# Substitutions in a nanobody designed against a Paludisphaera acyl carrier protein

Target, acyl carrier protein from Paludisphaera: MIQSKTAANDFDGAMSAVSELIRTVSEKARTKVITPGTLLLEDLALDSLDMVRVVMLIEDRYGVSLDLDVVAEMKSVDDVARSLVQQSRSAA

Starting nanobody, numbered sequentially: EVQLVESGGGLVQAGGSLRLSCAASGSIVGIYVMGWYRQAPGKQRVVVASIRSNGRISYSNSVKGRFTISRDNAKNTVYLQMNSLKPEDTAVYYCWLERSVDDLYWGQGTQVTVSS

Predicted structure:
Amino acid sequence: MIQSKTAANDFDGAMSAVSELIRTVSEKARTKVITPGTLLLEDLALDSLDMVRVVMLIEDRYGVSLDLDVVAEMKSVDDVARSLVQQSRSAA
Amino acid sequence: EVQLVESGGGLVQAGGSLRLSCAASGSIVGIYVMGWYRQAPGKQRVVVASIRSNGRISYSNSVKGRFTISRDNAKNTVYLQMNSLKPEDTAVYYCWLERSVDDLYWGQGTQVTVSS
């Protein structure tokens, strides 16, 4: 299957992209419903290493750069999606 | 199979320095990222530094300016130079690497203890 690139220029596209990449990194997350309010650590058990891995995938797929300090402050999936939207618009 | 062997840990007084080494061996073609995380007793593991195959380096805020990660590609070895050590840096330090998504490895760890 050819993997299609999900648009990350708006929130809905960014949520879809982030959710896909989280499920790539975390087997536990693959069976969970992911919404903007879903908590990264408490709901998905994503710790610091898991989040660095997710962020690296985002950076590679979308050509963006996310500071590790910014990543450390993320608590919910929408925090990740909003950061991706911001960086995607800045890289344009 | 990939094996990672950390070395260089030990006991040091606050303000001191240590250099950690992590040698990767086995099926090590195509390493995507190498890095260091640490875990203190009763705490979650925290990534402190990473270096990607494209040379991009990232640090946690708690170690910026004090720790330096570097990589010798010929030896598939990553180093962590730790300066201005604090008691809060006391932890087991683990090297980790990833060759591709879901292909994650880490070593057995090396203890770093910083006395006040």

All structures and effects on binding are computational judgments from a model of the interface, not measurements.

## Arg52 to His and Tyr59 to Val

In the binder's CDR2, Arg52 packs against target Met56 and forms salt bridges with Glu59 and Asp60, while binder Tyr59 grazes target Leu68 and Asp69. Substituting His and Val, respectively, is predicted to be damaging. No reliable pose emerges. Losing the positive charge may be responsible, but the substitutions cannot be separated.

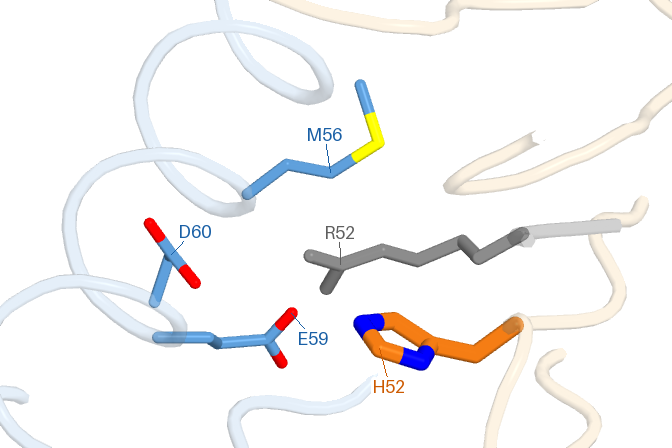
Arg52 to His beside target Met56, Glu59 and Asp60, with the old side chain gray, the new one orange and target residues blue. Here and below, any dashes link polar atoms that lie close in one sampled model; only those that persist from model to model count as bonds in the text.

## Glu98 to Leu

Glu98 in CDR3 forms a salt bridge with target Arg53. Leu is predicted to be advantageous, and this design becomes the parent. Leu98 rests on target Met56, suggesting that nonpolar contact with this helix outweighs the charge pair. Binder Arg52 and Ser58 gain hydrogen bonds to the target's Leu66 backbone and Asp69, respectively, while two CDR2 salt bridges disappear.

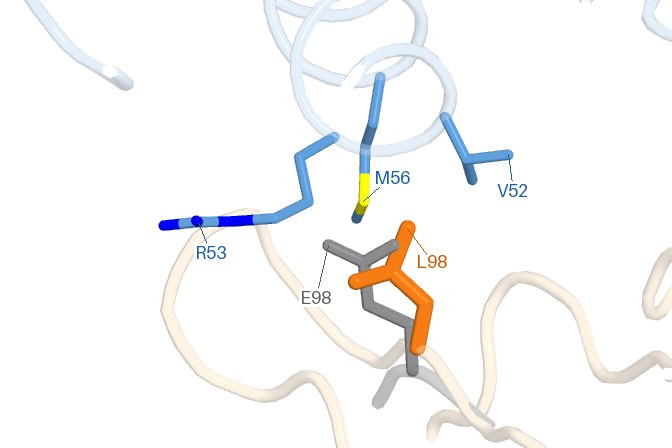
Glu98 to Leu near target Val52, Arg53 and Met56, with the old binder overlaid on the new pose.

## Leu104 to Val

Leu104 in CDR3 lies against target Leu49 and Arg53. Shortening it to Val is predicted to be damaging. Val104 retains only the Arg53 contact, probably lacking the reach to cover Leu49, and binder Arg45 loses its salt bridge to target Asp50.

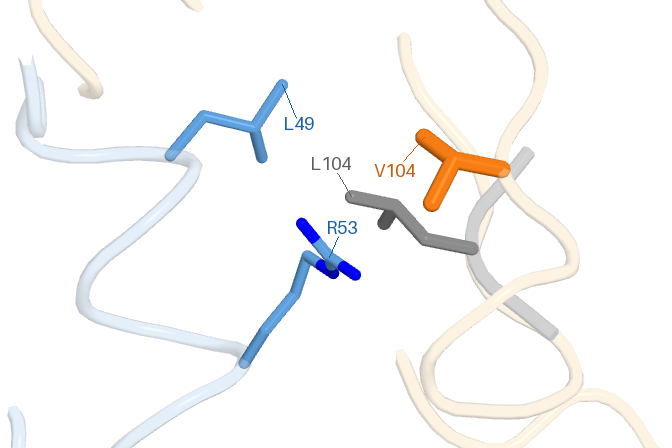
Leu104 to Val with target Leu49 and Arg53.

## Trp96 to Met

Trp96 in CDR3 covers target Leu49 and Val52. The Met design is predicted to be damaging. Met96 touches only Leu49, which suggests that a flexible chain cannot replace the broad ring across this hydrophobic patch.

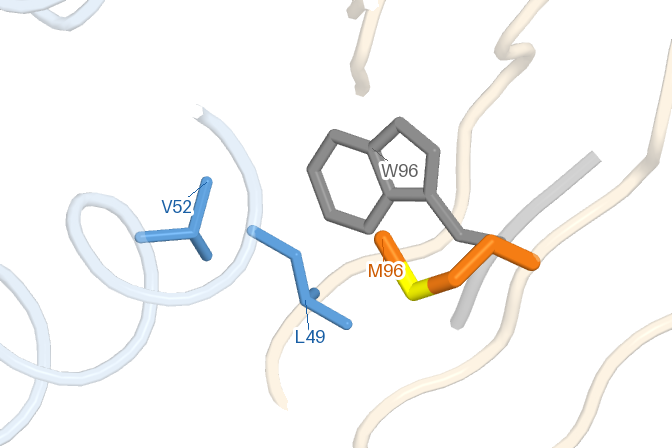
Trp96 to Met with target Leu49 and Val52.

## Ser58 to Glu and Leu98 to Val

Ser58 in CDR2 contacts target Leu68 and hydrogen-bonds to Asp69, while binder Leu98 meets target Met56. Introducing Glu and Val together is predicted to be damaging. Glu58 bonds to the target's Leu68 backbone but brings negative charge near Asp67 and Asp69, and Val98 has no stable contact. Repulsion and lost packing could both contribute.

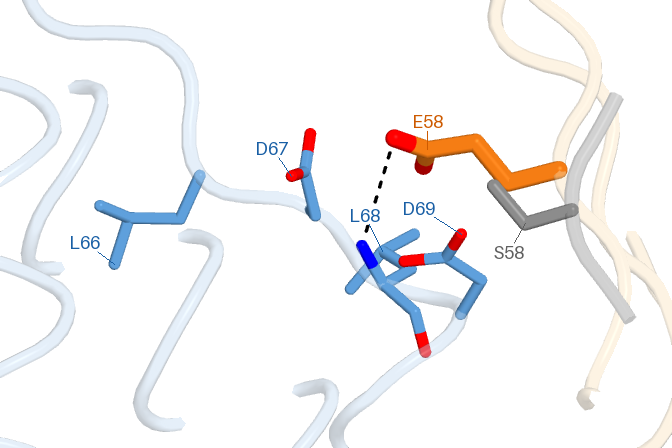
Ser58 to Glu with target Leu66, Asp67, Leu68 and Asp69.

## Ser58 to Leu

Here Leu replaces binder Ser58, removing the hydroxyl beside target Leu68 and Asp69. The substitution is predicted to be damaging. Leu58 touches only Leu68, and binder Tyr59 loses its backbone hydrogen bond to target Asp69, perhaps because the added bulk holds the surfaces apart.

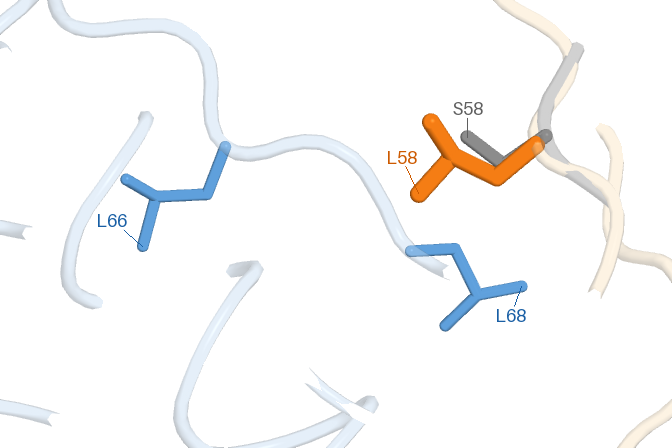
Ser58 to Leu near target Leu66 and Leu68, with the old binder overlaid on the new pose.

## Ser58 to Asn

Asn keeps binder position 58 polar where Ser meets target Leu68 and Asp69. It too is predicted to be damaging. Asn58 retains Leu68 but loses Asp69, so polarity alone seems insufficient without serine's small size.

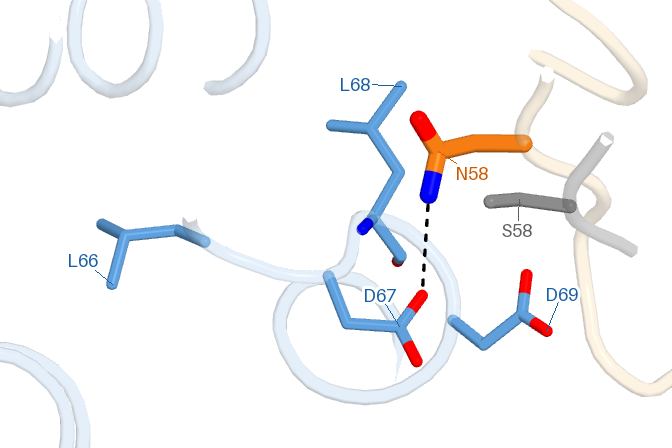
Ser58 to Asn with target Leu66 through Asp69.

## Arg99 to Lys

Arg99 in CDR3 has no consistent contact with the target. Exchanging it for Lys is predicted to be damaging. Lys99 has none either, although binder Ser58 and Tyr59 lose their hydrogen bonds to target Asp69. The local contacts do not explain the result.

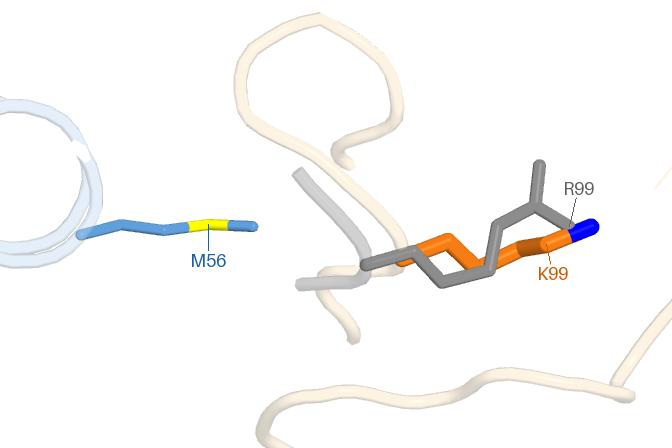
Arg99 to Lys with target Met56.

## Ile57 to Asn and Leu98 to Asn

Ile57 in CDR2 brushes target Asp69, and binder Leu98 sits on target Met56. Changing both to Asn is predicted to be damaging. Asn57 makes no lasting contact, and binder Ser58 and Tyr59 lose their bonds to target Asp69. Asn98 still meets Met56, though an amide probably suits that nonpolar side chain less well. Either substitution could be responsible.

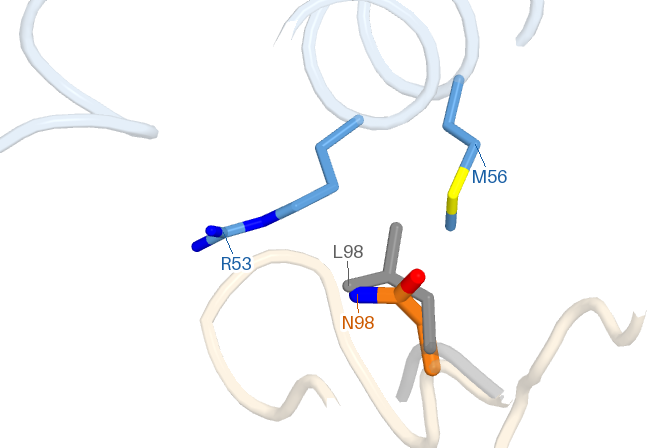
Leu98 to Asn near target Arg53 and Met56, with the old binder overlaid on the new pose.

## Ser50 to Ile and Leu104 to Tyr

Ser50 in CDR2 scarcely reaches target Leu68, while binder Leu104 spans target Leu49 and Arg53. The design with Ile and Tyr is predicted to be damaging. Ile50 packs against Leu68, but Tyr104 loses Leu49, and the CDR2 hydrogen bonds to target Asp69 break. The missing Leu49 contact echoes the Val104 design and is a plausible cause, though it is not isolated.

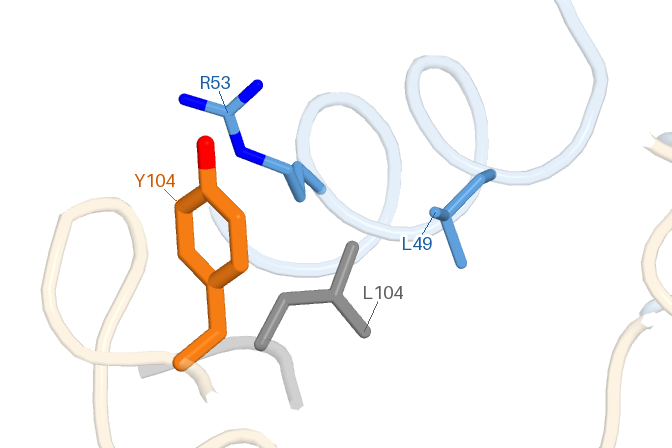
Leu104 to Tyr with target Leu49 and Arg53.

## Tyr32 to His

Tyr32 in CDR1 leans on target Met56. His is predicted to be tolerated, with little change, and the parent is retained. The smaller ring only skims Met56, suggesting that this contact contributes little.

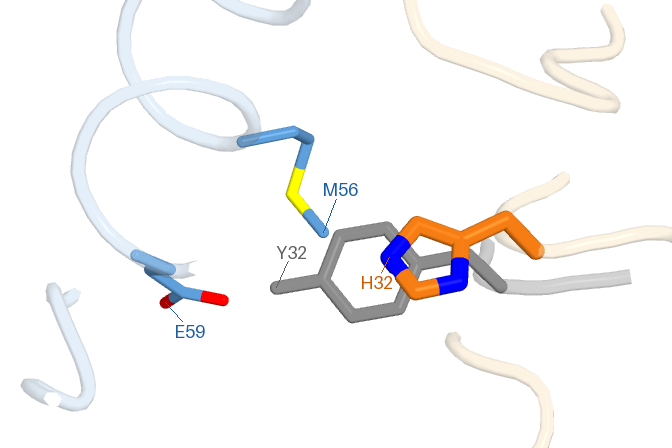
Tyr32 to His with target Met56 and Glu59.

## Tyr59 to Gln

Binder Tyr59 hydrogen-bonds through its backbone to target Asp69. Gln is predicted to be tolerated but is not carried forward. The bond persists, presumably because it does not require a particular side chain.

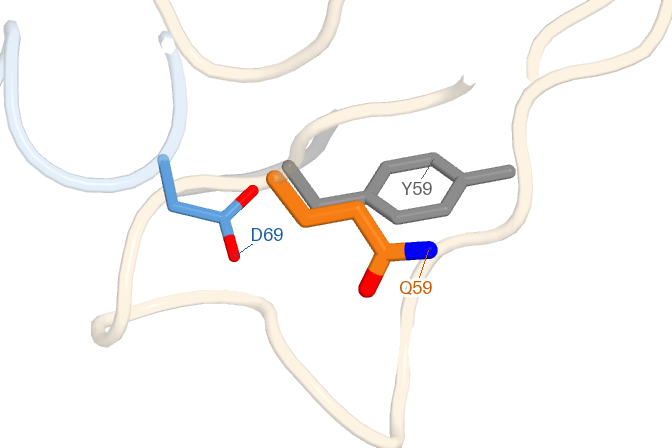
Tyr59 to Gln with target Asp69.

## Ser50 to Thr

Thr adds a methyl group to binder Ser50, which lightly touches target Leu68. This is predicted to be tolerated, leaving the parent unchanged. Thr50 packs against Leu68 while binder Ser58 loses its hydrogen bond to target Asp69, and the effects may cancel.

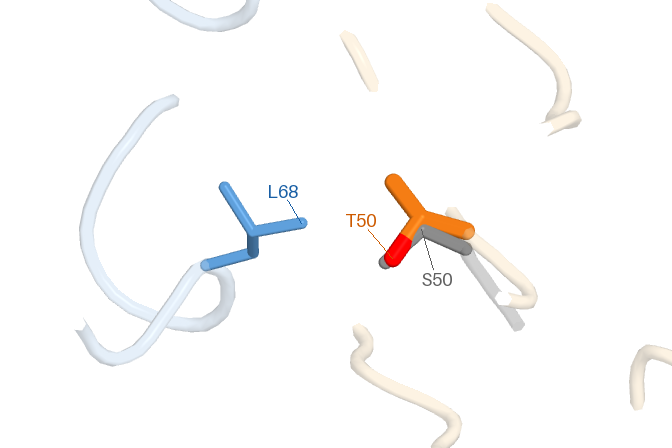
Ser50 to Thr with target Leu68.

## Ser58 to Val

Branched, nonpolar Val replaces binder Ser58 against target Leu68 and Asp69. The substitution is predicted to be damaging. Val58 touches both, but Asp69 loses its hydrogen bonds to binder positions 58 and 59 and its salt bridge to binder Lys64. Nonpolar packing is probably a poor replacement around a carboxylate.

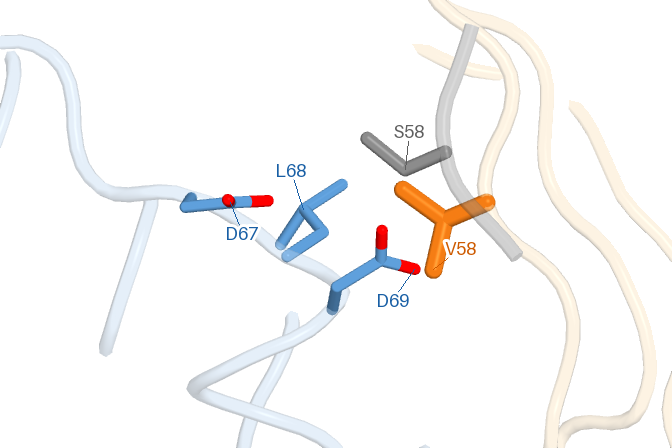
Ser58 to Val with target Asp67, Leu68 and Asp69.

## Leu98 to Ser

Binder Leu98, which contacts target Met56, becomes a small, polar Ser. This is predicted to be damaging. Ser98 merely grazes target Arg53, the pose shifts, and CDR2 loses hydrogen bonds to target Leu66 and Asp69. Leucine's packing may therefore help position the whole binder.

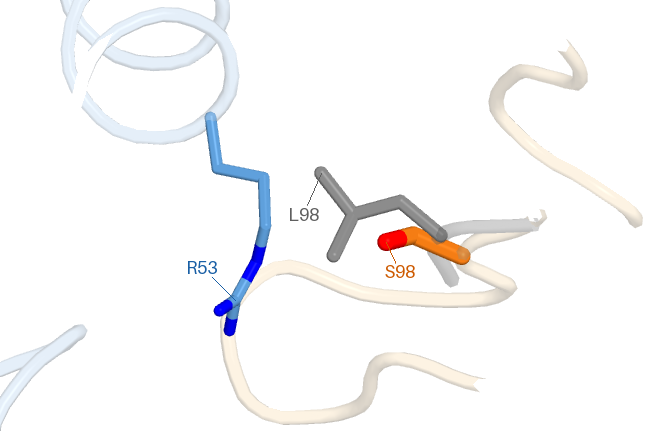
Leu98 to Ser near target Arg53, with the old binder overlaid on the new pose.

## Ile57 to Leu and Ser58 to Val

Binder Ile57 makes marginal contact with target Asp69, the hydrogen-bond partner of binder Ser58. Substituting Leu and Val is predicted to be damaging. Leu57 has no stable contact, Val58 touches only target Leu68, and binder Tyr59 loses its backbone bond. Given its effect alone, Val58 may be enough to explain this.

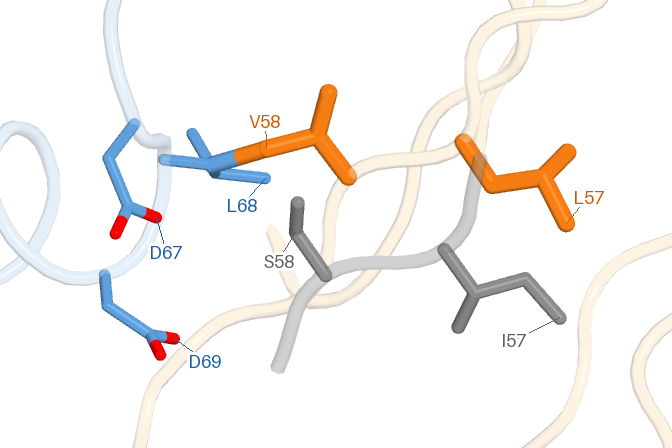
Ile57 to Leu and Ser58 to Val with target Asp67, Leu68 and Asp69.

## Val101 to Trp

Val101 in CDR3 contacts target Leu57 and hydrogen-bonds through its backbone to Arg53. Trp is predicted to be advantageous and is carried into the new parent. Trp101 keeps both interactions and extends to target Thr24 and Val25. The wider nonpolar coverage probably outweighs the lost salt bridge between binder Asp102 and target Arg53.

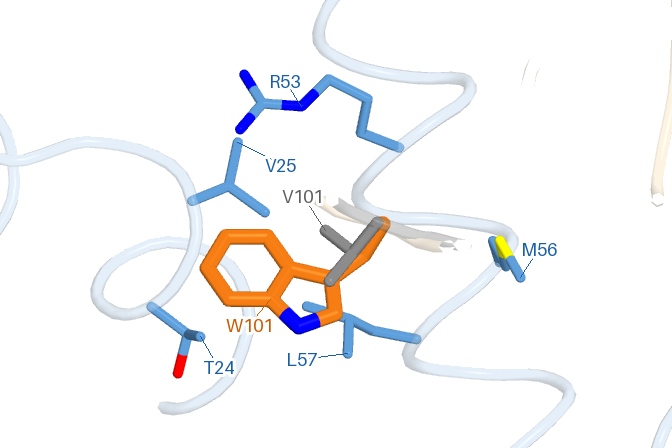
Val101 to Trp with target Thr24, Val25, Arg53, Met56 and Leu57.

## Met34 to Val and Arg52 to Lys

Met34 in CDR1 has no persistent target contact. Binder Arg52 pairs with target Glu59, bonds to the Leu66 backbone and touches Leu68. Substituting Val and Lys is predicted to be advantageous, and both are kept. Lys52 preserves all three interactions, Val34 stays off the interface, and binder Leu98 gains contact with target Val52. A subtle repacking is possible, but neither substitution can be credited alone.

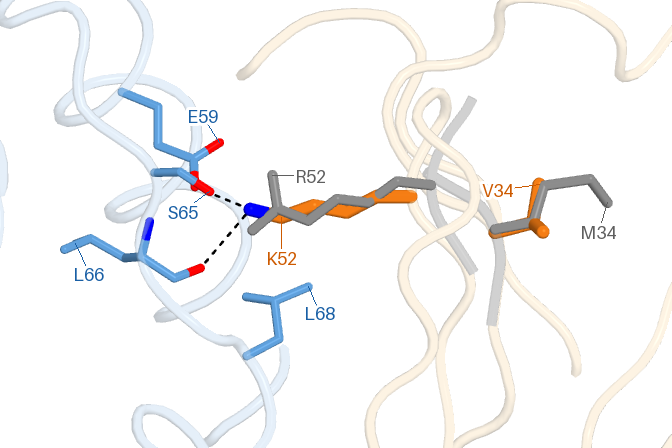
Met34 to Val and Arg52 to Lys with target Glu59, Ser65, Leu66 and Leu68.

## Met34 to Val, Arg52 to Lys, Glu98 to Leu and Val101 to Trp combined

The best design carries these four substitutions. Its interface is confidently modelled, and its predicted binding is far better than that of the starting nanobody.

Final sequence: EVQLVESGGGLVQAGGSLRLSCAASGSIVGIYVVGWYRQAPGKQRVVVASIKSNGRISYSNSVKGRFTISRDNAKNTVYLQMNSLKPEDTAVYYCWLLRSWDDLYWGQGTQVTVSS

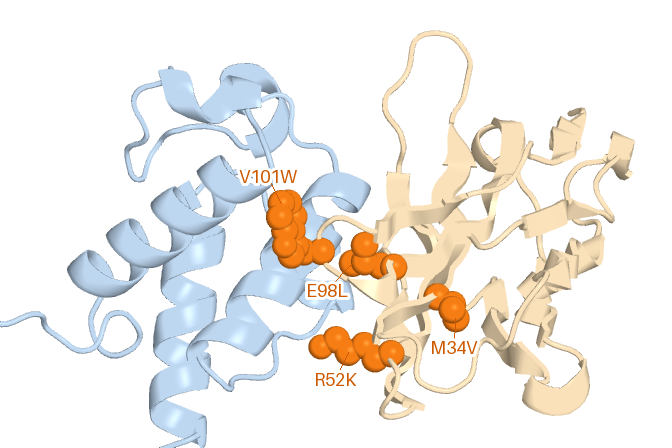
The final complex, with the target pale blue, the binder pale orange and the substituted side chains as orange spheres.

The predictions favor large hydrophobic CDR3 side chains on the target's helices: Trp96 over Leu49 and Val52, Leu98 over Val52, Arg53 and Met56, Trp101 over Thr24, Val25 and Leu57, and Leu104 against Leu49. Around this patch they favor positive binder residues facing target acids, with Arg45 at Asp47 and Asp50, Lys52 at Glu59, Arg56 at Asp67 and Lys64 at Asp69. At binder position 58, small, polar Ser is preferred to every replacement tried, although its hydrogen bond is absent from the final model.

Binder positions 32, 50 and 59 accept some variation. The predictions argue against shrinking the hydrophobic residues at 96, 98 and 104, making position 98 polar, or adding bulk or negative charge at 58 beside the target's aspartates.